# Molecular Recognition at a Grass Lipid Droplet-Associated Hydrolase

A binder at this site must cover nonpolar side chains on both helices and strands while accommodating the charged and polar groups around them. Burying hydrocarbon is favorable, but burying a polar group without a partner is costly. The target is a lipid droplet-associated hydrolase from the grasses (Poaceae), possibly a single domain of it, and the binder is a 69-residue miniprotein.

Target sequence: RLSAGSSMERAGLLAPFPPRARATARVCMVSSFATELLEIRSREPSPSLHVLVVPGNPGIVGFYKDFVEALYENLGGQASVTAIGHISHGQKDYEHGRLFSLHEQIEHKIDFLEQELLHTEQSIIVVGHSIGAYIGLEICKRFQKKGKNFFRALSIFDIEQECYEAISNWICCKVISP

Starting binder: MKKERFEELKEKAKKKFDIIYLDFDNIEVTLISGSNKAIFFMVALILGYESKDEEKIEIAFDIAERFLS

Here is the predicted structure of the unmutated complex.
């Protein structure tokens, strides 16, 4: 009769699968800074969620291609995913070797969000890697003060000790002091 | 049902992953320590929370739950 194993073959939503959808690279001007983006758009006509990936150092979006595509596929294509490069970390040196402070990189991501994403009804999750996790926390603090609701999931993988302590203290204060 | 399943998955995640802070009263979610698996879980969980279509809510929560296995 019917074999349980063959008829119940797993749908594979969680199974590793080589990404078929490909992330698209482009350059966007954000507050006069050439900004590399790597993005893959949701299949949904009115998606409820957009994921912003903020890299660590170096902030080169190409290093996050596999992550971006895997996240998109594991979510069934229901959320858009964008990785944003750091000012001057891109393929071309549009900034002529100029160095940018951490504060300037934070403001850059805030400007990007205001320019590109905050005009929509979508909720935004910031996923940060290493120093990008710290940037993501500062982004969320800024928009919380403006009364905007952000959902965030931060990767603390390989975070610097100083950033980890800041994130830990912030979370402790939120839990204790609602 | 959506709220009940969301809370169930959240509590299971606290047992599985290193550190997860979830403050949905203020709609802030922070994962302090996580692998790609934990990140995929958290994004899927929030996708379900933010979805308005019942079918998509259940799909997203099913996705999130599979990362807990």
């Amino acid at each position: 009769r019917l074999s349980a194993g063959s008829s119940m073959e797993r749908a594979g939503l969680l199974a590793p699968f080589p990404p078929r959808a490909r992330a698209t690279a482009r350059v966007c001007m954000v507050s006069s800074f050439a900004t590399e983006l790597l993005e893959i758009r949701s299949r949904e006509p009115s998606p409820s969620l957009h994921v912003l990936v903020v890299p660590g150092n170096p902030g080169i979006v190409g290093f996050y291609k596999d992550f971006v595509e895997a996240l998109y596929e594991n979510l069934g294509g229901q959320a858009s995913v964008t990785a944003i490069g750091h000012i001057s970390h891109g393929q071309k040196d549009y900034e002529h070797g100029r160095l940018f402070s951490l504060h300037e990189q934070i403001e850059h991501k805030i400007d990007f969000l205001e320019q590109e994403l905050l005009h929509t009804e979508q909720s935004i999750i910031v996923v940060g890697h290493s120093i990008g996790a710290y940037i993501g926390l500062e982004i969320c603090k800024r928009f919380q003060k403006k009364g905007k609701n952000f959902f965030r999931a931060l990767s603390i993988f390989d975070i610097e000790q100083e950033c980890y302590e800041a994130i830990s203290n912030w979370i402790c204060c939120k839990v204790i002091s609602p | 049902m959506k709220k009940e399943r969301f809370e169930e998955l959240k509590e299971k995640a606290k047992k599985k992953f290193d550190i997860i802070y979830l403050d949905f009263d203020n709609i802030e979610v922070t994962l302090i320590s996580g692998s790609n698996k934990a990140i995929f879980f958290m994004v899927a969980l929030i996708l379900g929370y933010e979805s308005k279509d019942e079918e998509k809510i259940e799909i997203a929560f099913d996705i999130a739950e599979r990362f807990l296995s």

Every structure and effect on binding described here comes from computation rather than experiment. Each step modifies the template, the best design so far.

## The second helix and neighboring loops

Step 1 introduces I39N, and the predicted affinity falls far behind the template's. Ile39, in the binder's second helix, rests against target Phe67 and Ser155, whereas the asparagine variant yields no reliable bound structure. An amide is probably a poor replacement for hydrocarbon beside this aromatic ring.

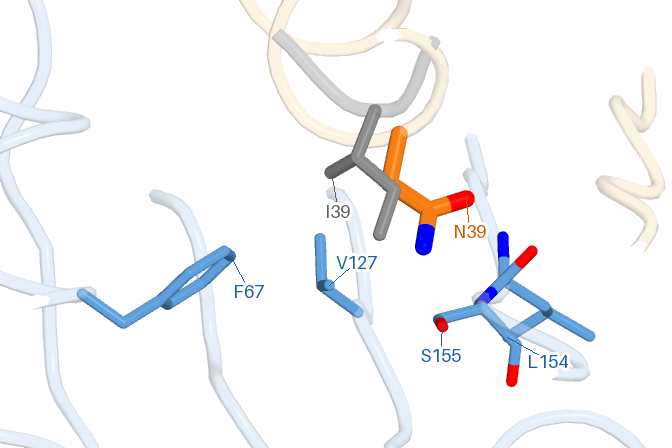
I39N, overlaid on the earlier pose near target Phe67 and Ser155, with the old side chain gray, the new one orange and target residues blue. Throughout, dashed lines are the polar contacts of just the one model drawn; the discussion ignores those that don't recur across predictions.

In step 2, S51Y appears to compromise binding in the model. The binder's loop serine only grazes target Ser48, while tyrosine lies against Leu49 and Gln78 and hydrogen-bonds to the latter. The binder shifts, gaining backbone hydrogen bonds to target Ala153, but its Leu47 leaves Gln78 and its Glu50 leaves Ser123. The new contacts seem not to repay those displaced.

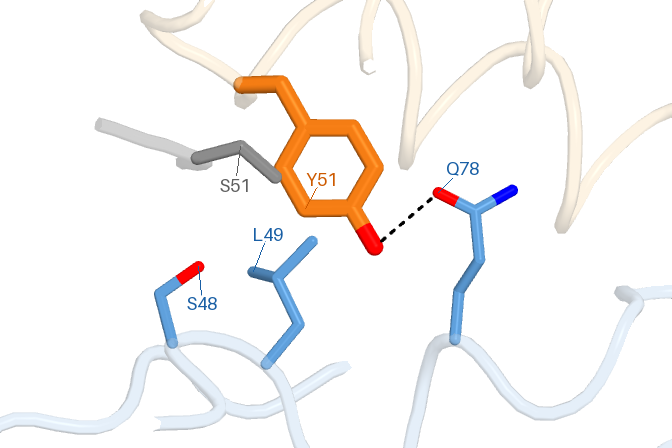
S51Y beside target Ser48, Leu49 and Gln78.

When step 3 introduces S33K and M42V, the forecast for binding is essentially no change. Binder loop residue 33 gives up a glancing contact with target Ile156, and helix residue 42 trades one with Ala153 for packing against Leu154. Neither substitution is kept.

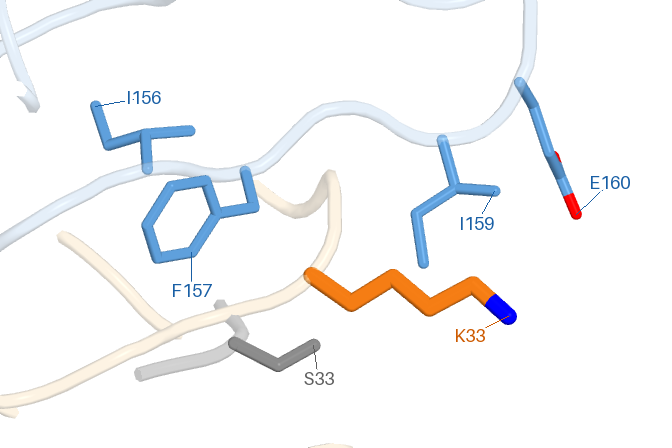
S33K near target Ile156, Phe157, Ile159 and Glu160.

In step 4, L47I leaves the predicted interaction about as strong as the template's. Isoleucine preserves the helix's contacts with target Leu49 and Leu75 but loses Gln78. As the binder moves, it gains backbone hydrogen bonds to Arg152 and Ala153 and releases Ser123. Either aliphatic isomer seems to suit the two leucines, and Leu47 stays.

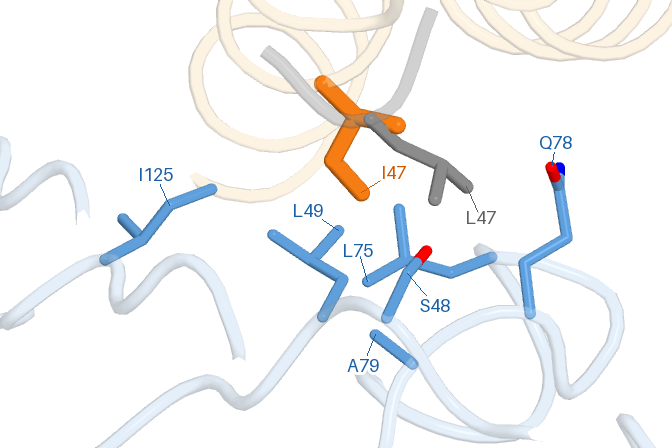
L47I among target Leu49, Leu75 and Gln78.

Step 5 makes A44E, and the computed affinity comes out far behind. Binder Ala44 lies just within reach of target Leu75; with glutamate, no dependable complex emerges. A larger, charged side chain probably cannot be accommodated at this nonpolar helix face.

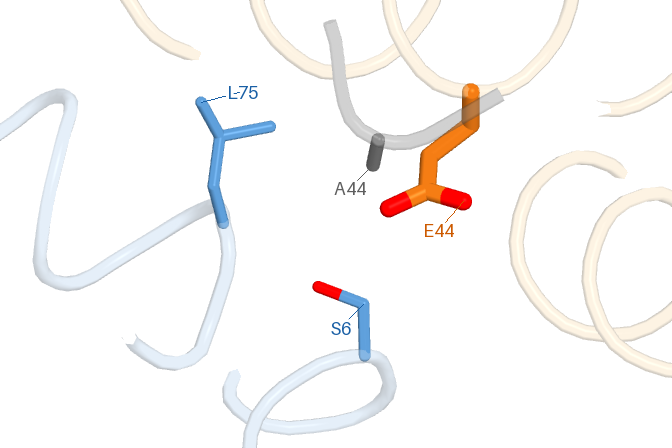
A44E near target Ser6 and Leu75.

In step 6, S33K with D62N appears to boost modelled binding, and the pair enters the template. Lys33 now hydrogen-bonds to target Gln161 and leans on Tyr164, which binder Ile20 and Leu31 also reach. Asn62, in the third helix, has no lasting target contact, just as the aspartate had none. Lysine's long chain and polar tip suit its partners, but it made no such contacts in step 3, and neither substitution can be credited alone.

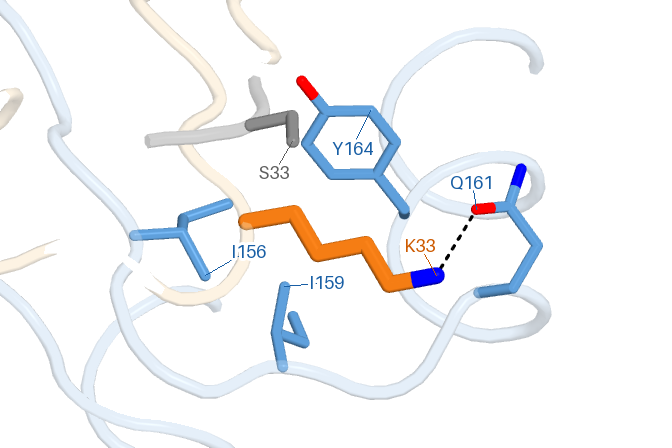
S33K with target Ile156, Gln161 and Tyr164.

## The strands and the adjoining helix

With E28R in step 7, the predicted verdict is impairment. In the present template, Glu28 of the binder's second strand forms a salt bridge with target Arg152 and a backbone hydrogen bond with Ala153. Arginine loses both and settles against Phe151 as the binder shifts. Replacing an attractive charge pair with like charges is a plausible cause.

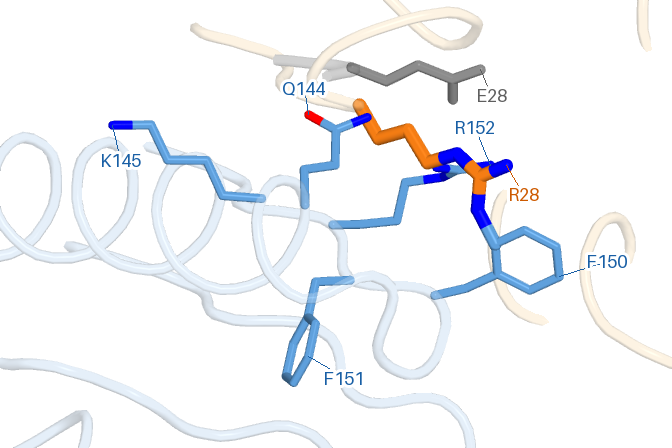
E28R near target Phe151 and Arg152.

In step 8, F24M and E50K make the modelled interaction much weaker. Phe24, on the binder's first strand, covers target Ile171 and Val175, while methionine finds no stable partner. Helix residue Glu50 hydrogen-bonds to target Ser123, which lysine abandons for Phe151. Binder Ile39 also loses target Phe157. The shares of the two substitutions cannot be separated.

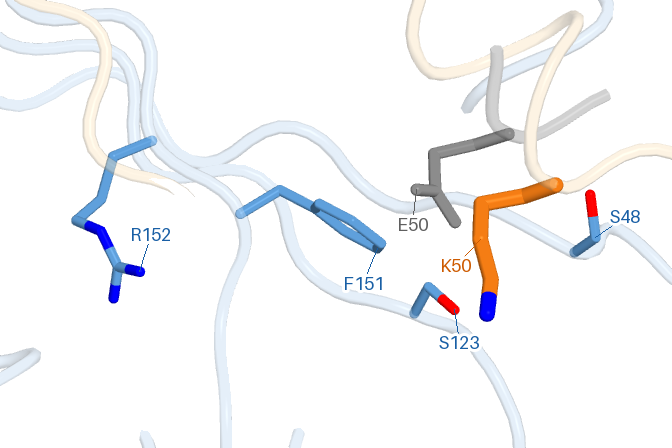
E50K near target Ser123 and Phe151.

Step 9 brings V29Q, whose predicted affinity trails the template's by a wide margin. Binder Val29 sits against target Leu154, whereas glutamine merely brushes Gln144 and Lys174 in a shifted complex. Valine favors strand geometry and offers a nonpolar surface, and the flexible amide probably serves less well on both counts.

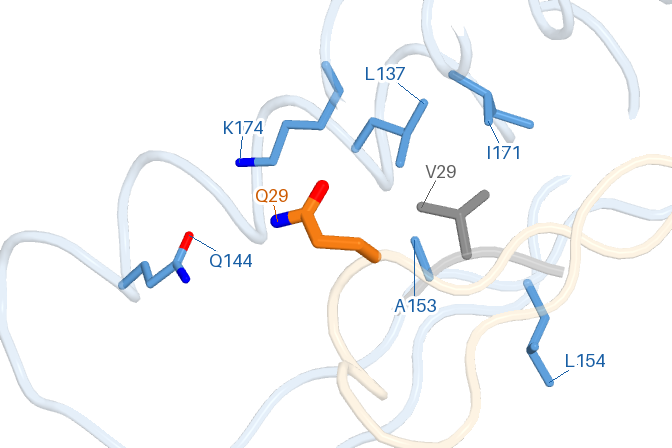
V29Q near target Gln144, Leu154 and Lys174.

In step 10, T30L with V43I appears to compromise computed binding severely. The backbone of binder Thr30 pairs with target Leu154 and Ser155; leucine keeps the bond to Leu154 and packs against it, but loses Ser155. In the helix, Ile43 adds target Val51 and Ile125 to valine's partners, Leu71 and Leu75. The binder moves, so the added bulk may spoil the joint fit of strand and helix, though either substitution could be responsible.

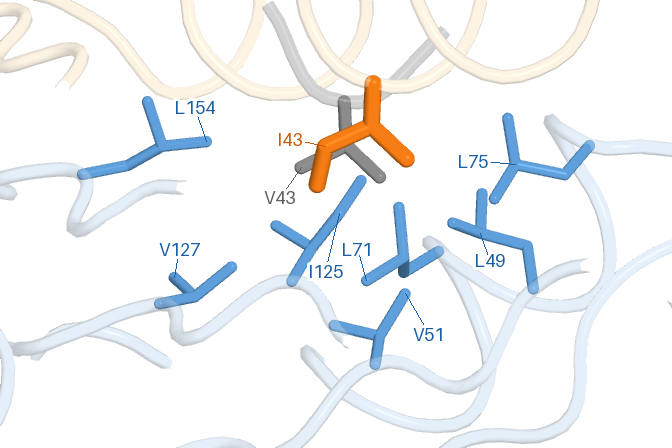
V43I among target Val51, Leu71, Leu75 and Ile125.

When step 11 introduces I32W and F40T, the expected result is impaired binding. At binder strand position 32, the backbone partner changes from target Ile156 to Asp158, and packing on Ser155 disappears. Binder Phe40 spans target Phe67, Ala70, Leu71 and Asn74, while threonine reaches only Asn74, with a hydrogen bond. Uncovering that nonpolar patch may be costly, although the altered strand pairing could matter too.

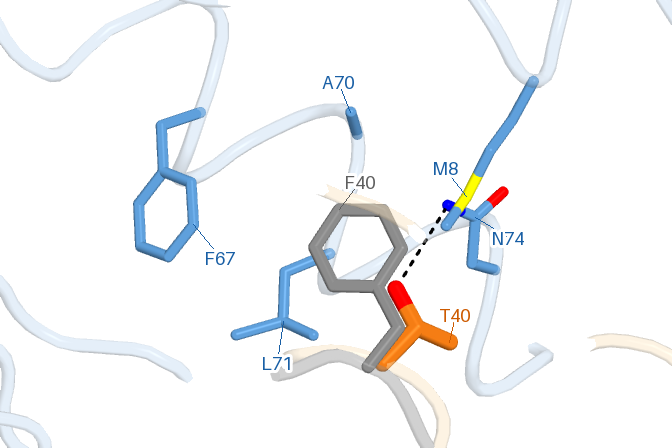
F40T facing target Phe67, Ala70, Leu71 and Asn74.

In step 12, T30N and M42Q make the predicted interaction neither stronger nor weaker, and are not retained. Binder residue 30 moves its backbone pairing from target Leu154 and Ser155 to Cys172, and residue 42 loses a marginal contact with Ser155. Binder Leu31 meets target Trp170 and Ile171, suggesting that an alternative strand placement serves about equally well.

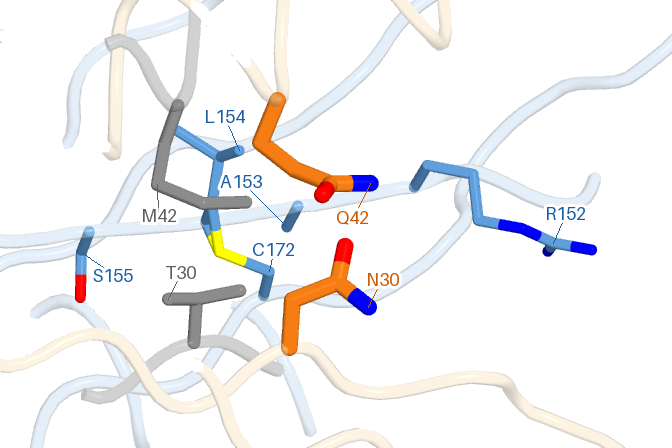
T30N and M42Q near target Leu154, Ser155 and Cys172.

Step 13 pairs E28V with L31K, and the modelled affinity comes out behind. Binder Val28 still touches target Arg152 but cannot form the salt bridge, and the backbone bond to Ala153 is gone. Lys31, on the same strand, loses leucine's contacts with target Ile156, Tyr164 and Ser168. The result agrees with step 7 in suggesting a role for the carboxylate, without isolating it.

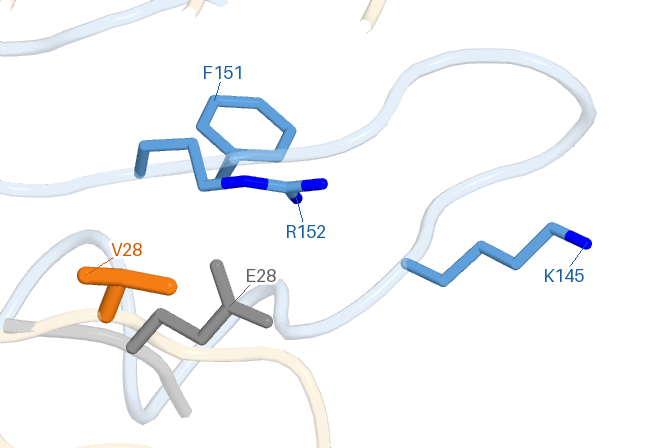
E28V near target Phe151 and Arg152.

In step 14, N26E with I39W appears to weaken predicted binding greatly. Binder loop residue 26 merely exchanges a faint contact with target Lys145 for one with Gln144. Trp39 keeps target Phe67 but trades Phe157 for Val127 and Ile156. Together with step 1, this suggests that position 39 needs moderate size as well as nonpolar character, although Glu26 may contribute.

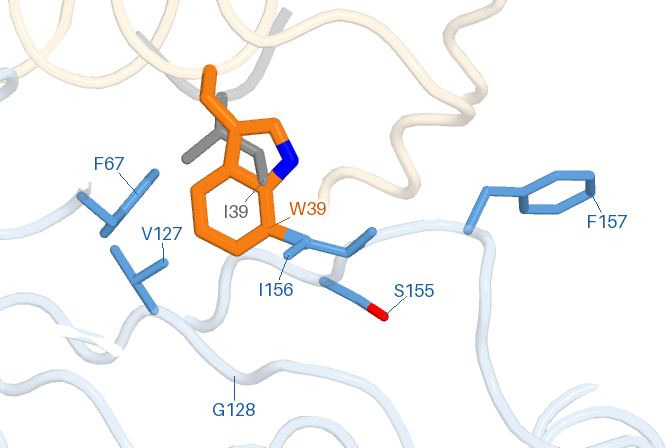
I39W among target Phe67, Val127, Ile156 and Phe157.

With L31R in step 15, the computed verdict is improvement, and the variant becomes the template. Arginine keeps target Ile156, presumably through its aliphatic stem, but leaves Tyr164 and Ser168. The binder shifts, bringing its Ile27 against target Leu137, while its Leu22 and Phe24 leave Ile171, as they do in several unfavorable steps. These contacts do not clearly explain the gain. Positive charge may not be enough, since Lys31, accompanied by E28V, failed to hold Ile156.

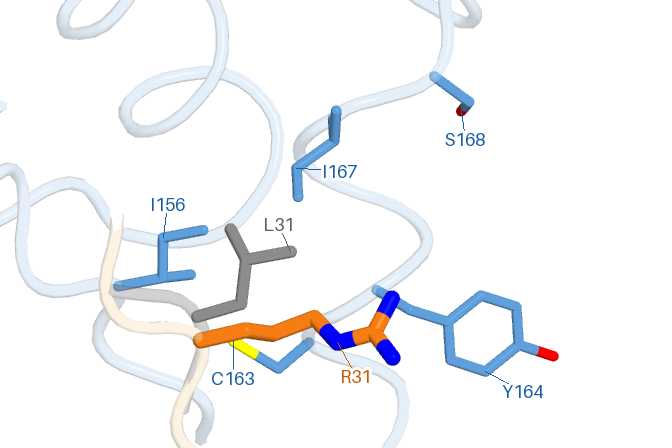
L31R near target Ile156, Tyr164 and Ser168.

In step 16, F40Y leaves the expected binding strength about level with the template's, and phenylalanine stays. The binder's tyrosine still covers target Ala70, Leu71 and Asn74, though it loses Phe67 as the pose adjusts. The retained ring probably preserves the useful packing, with no evident benefit from the hydroxyl.

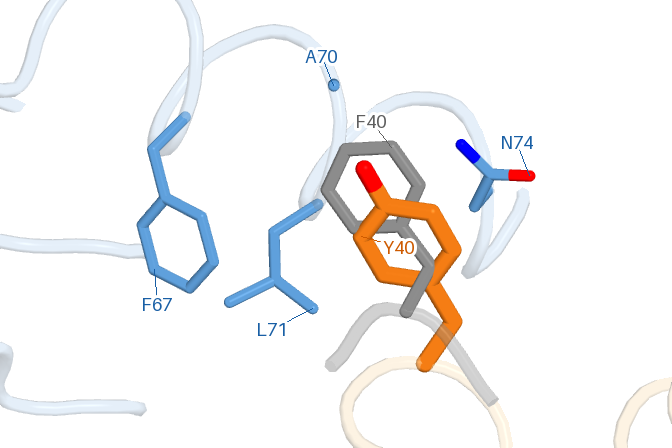
F40Y against target Phe67, Ala70, Leu71 and Asn74.

## The assembled interface

The best design carries L31R, S33K and D62N. Its interface is modelled with confidence, and its predicted binding is far better than the starting binder's.

Final binder: MKKERFEELKEKAKKKFDIIYLDFDNIEVTRIKGSNKAIFFMVALILGYESKDEEKIEIAFNIAERFLS

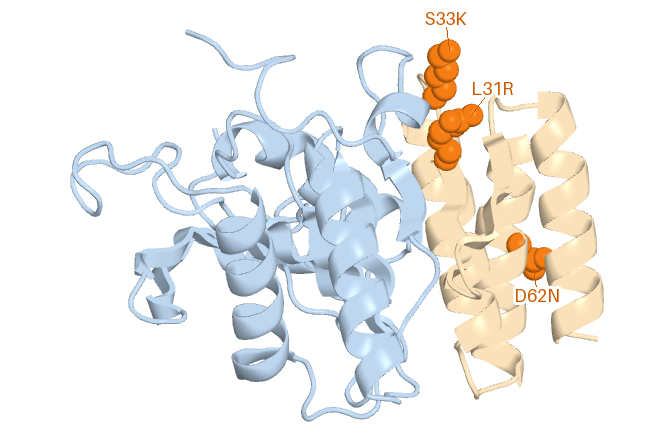
The final complex, with the target pale blue, the binder pale orange and the side chains that differ from the start as orange spheres.

The predictions favor a nonpolar face on the binder's second helix: a medium-sized aliphatic residue at 39 against target Phe67 and Phe157, an aromatic ring at 40 over Ala70 and Leu71, valine at 43 against Leu71 and Leu75, a small residue at 44, and leucine or isoleucine at 47 beside Leu49. At the margin, the best design retains binder Glu50 bonded to target Ser123 and binder Lys56 paired with target Glu44.

Along the second strand, they favor Ile27 against target Leu137, glutamate at 28, compact nonpolar Val29, and backbone pairing at 30, which in the final model is with target Ile156. Arginine is preferred to leucine at 31, and Lys33 is supported only in combination with Asn62. The models argue against polar groups at 29 and 39, an acid at 44, arginine at 28, and added bulk that gains local contacts while displacing the rest of the interface.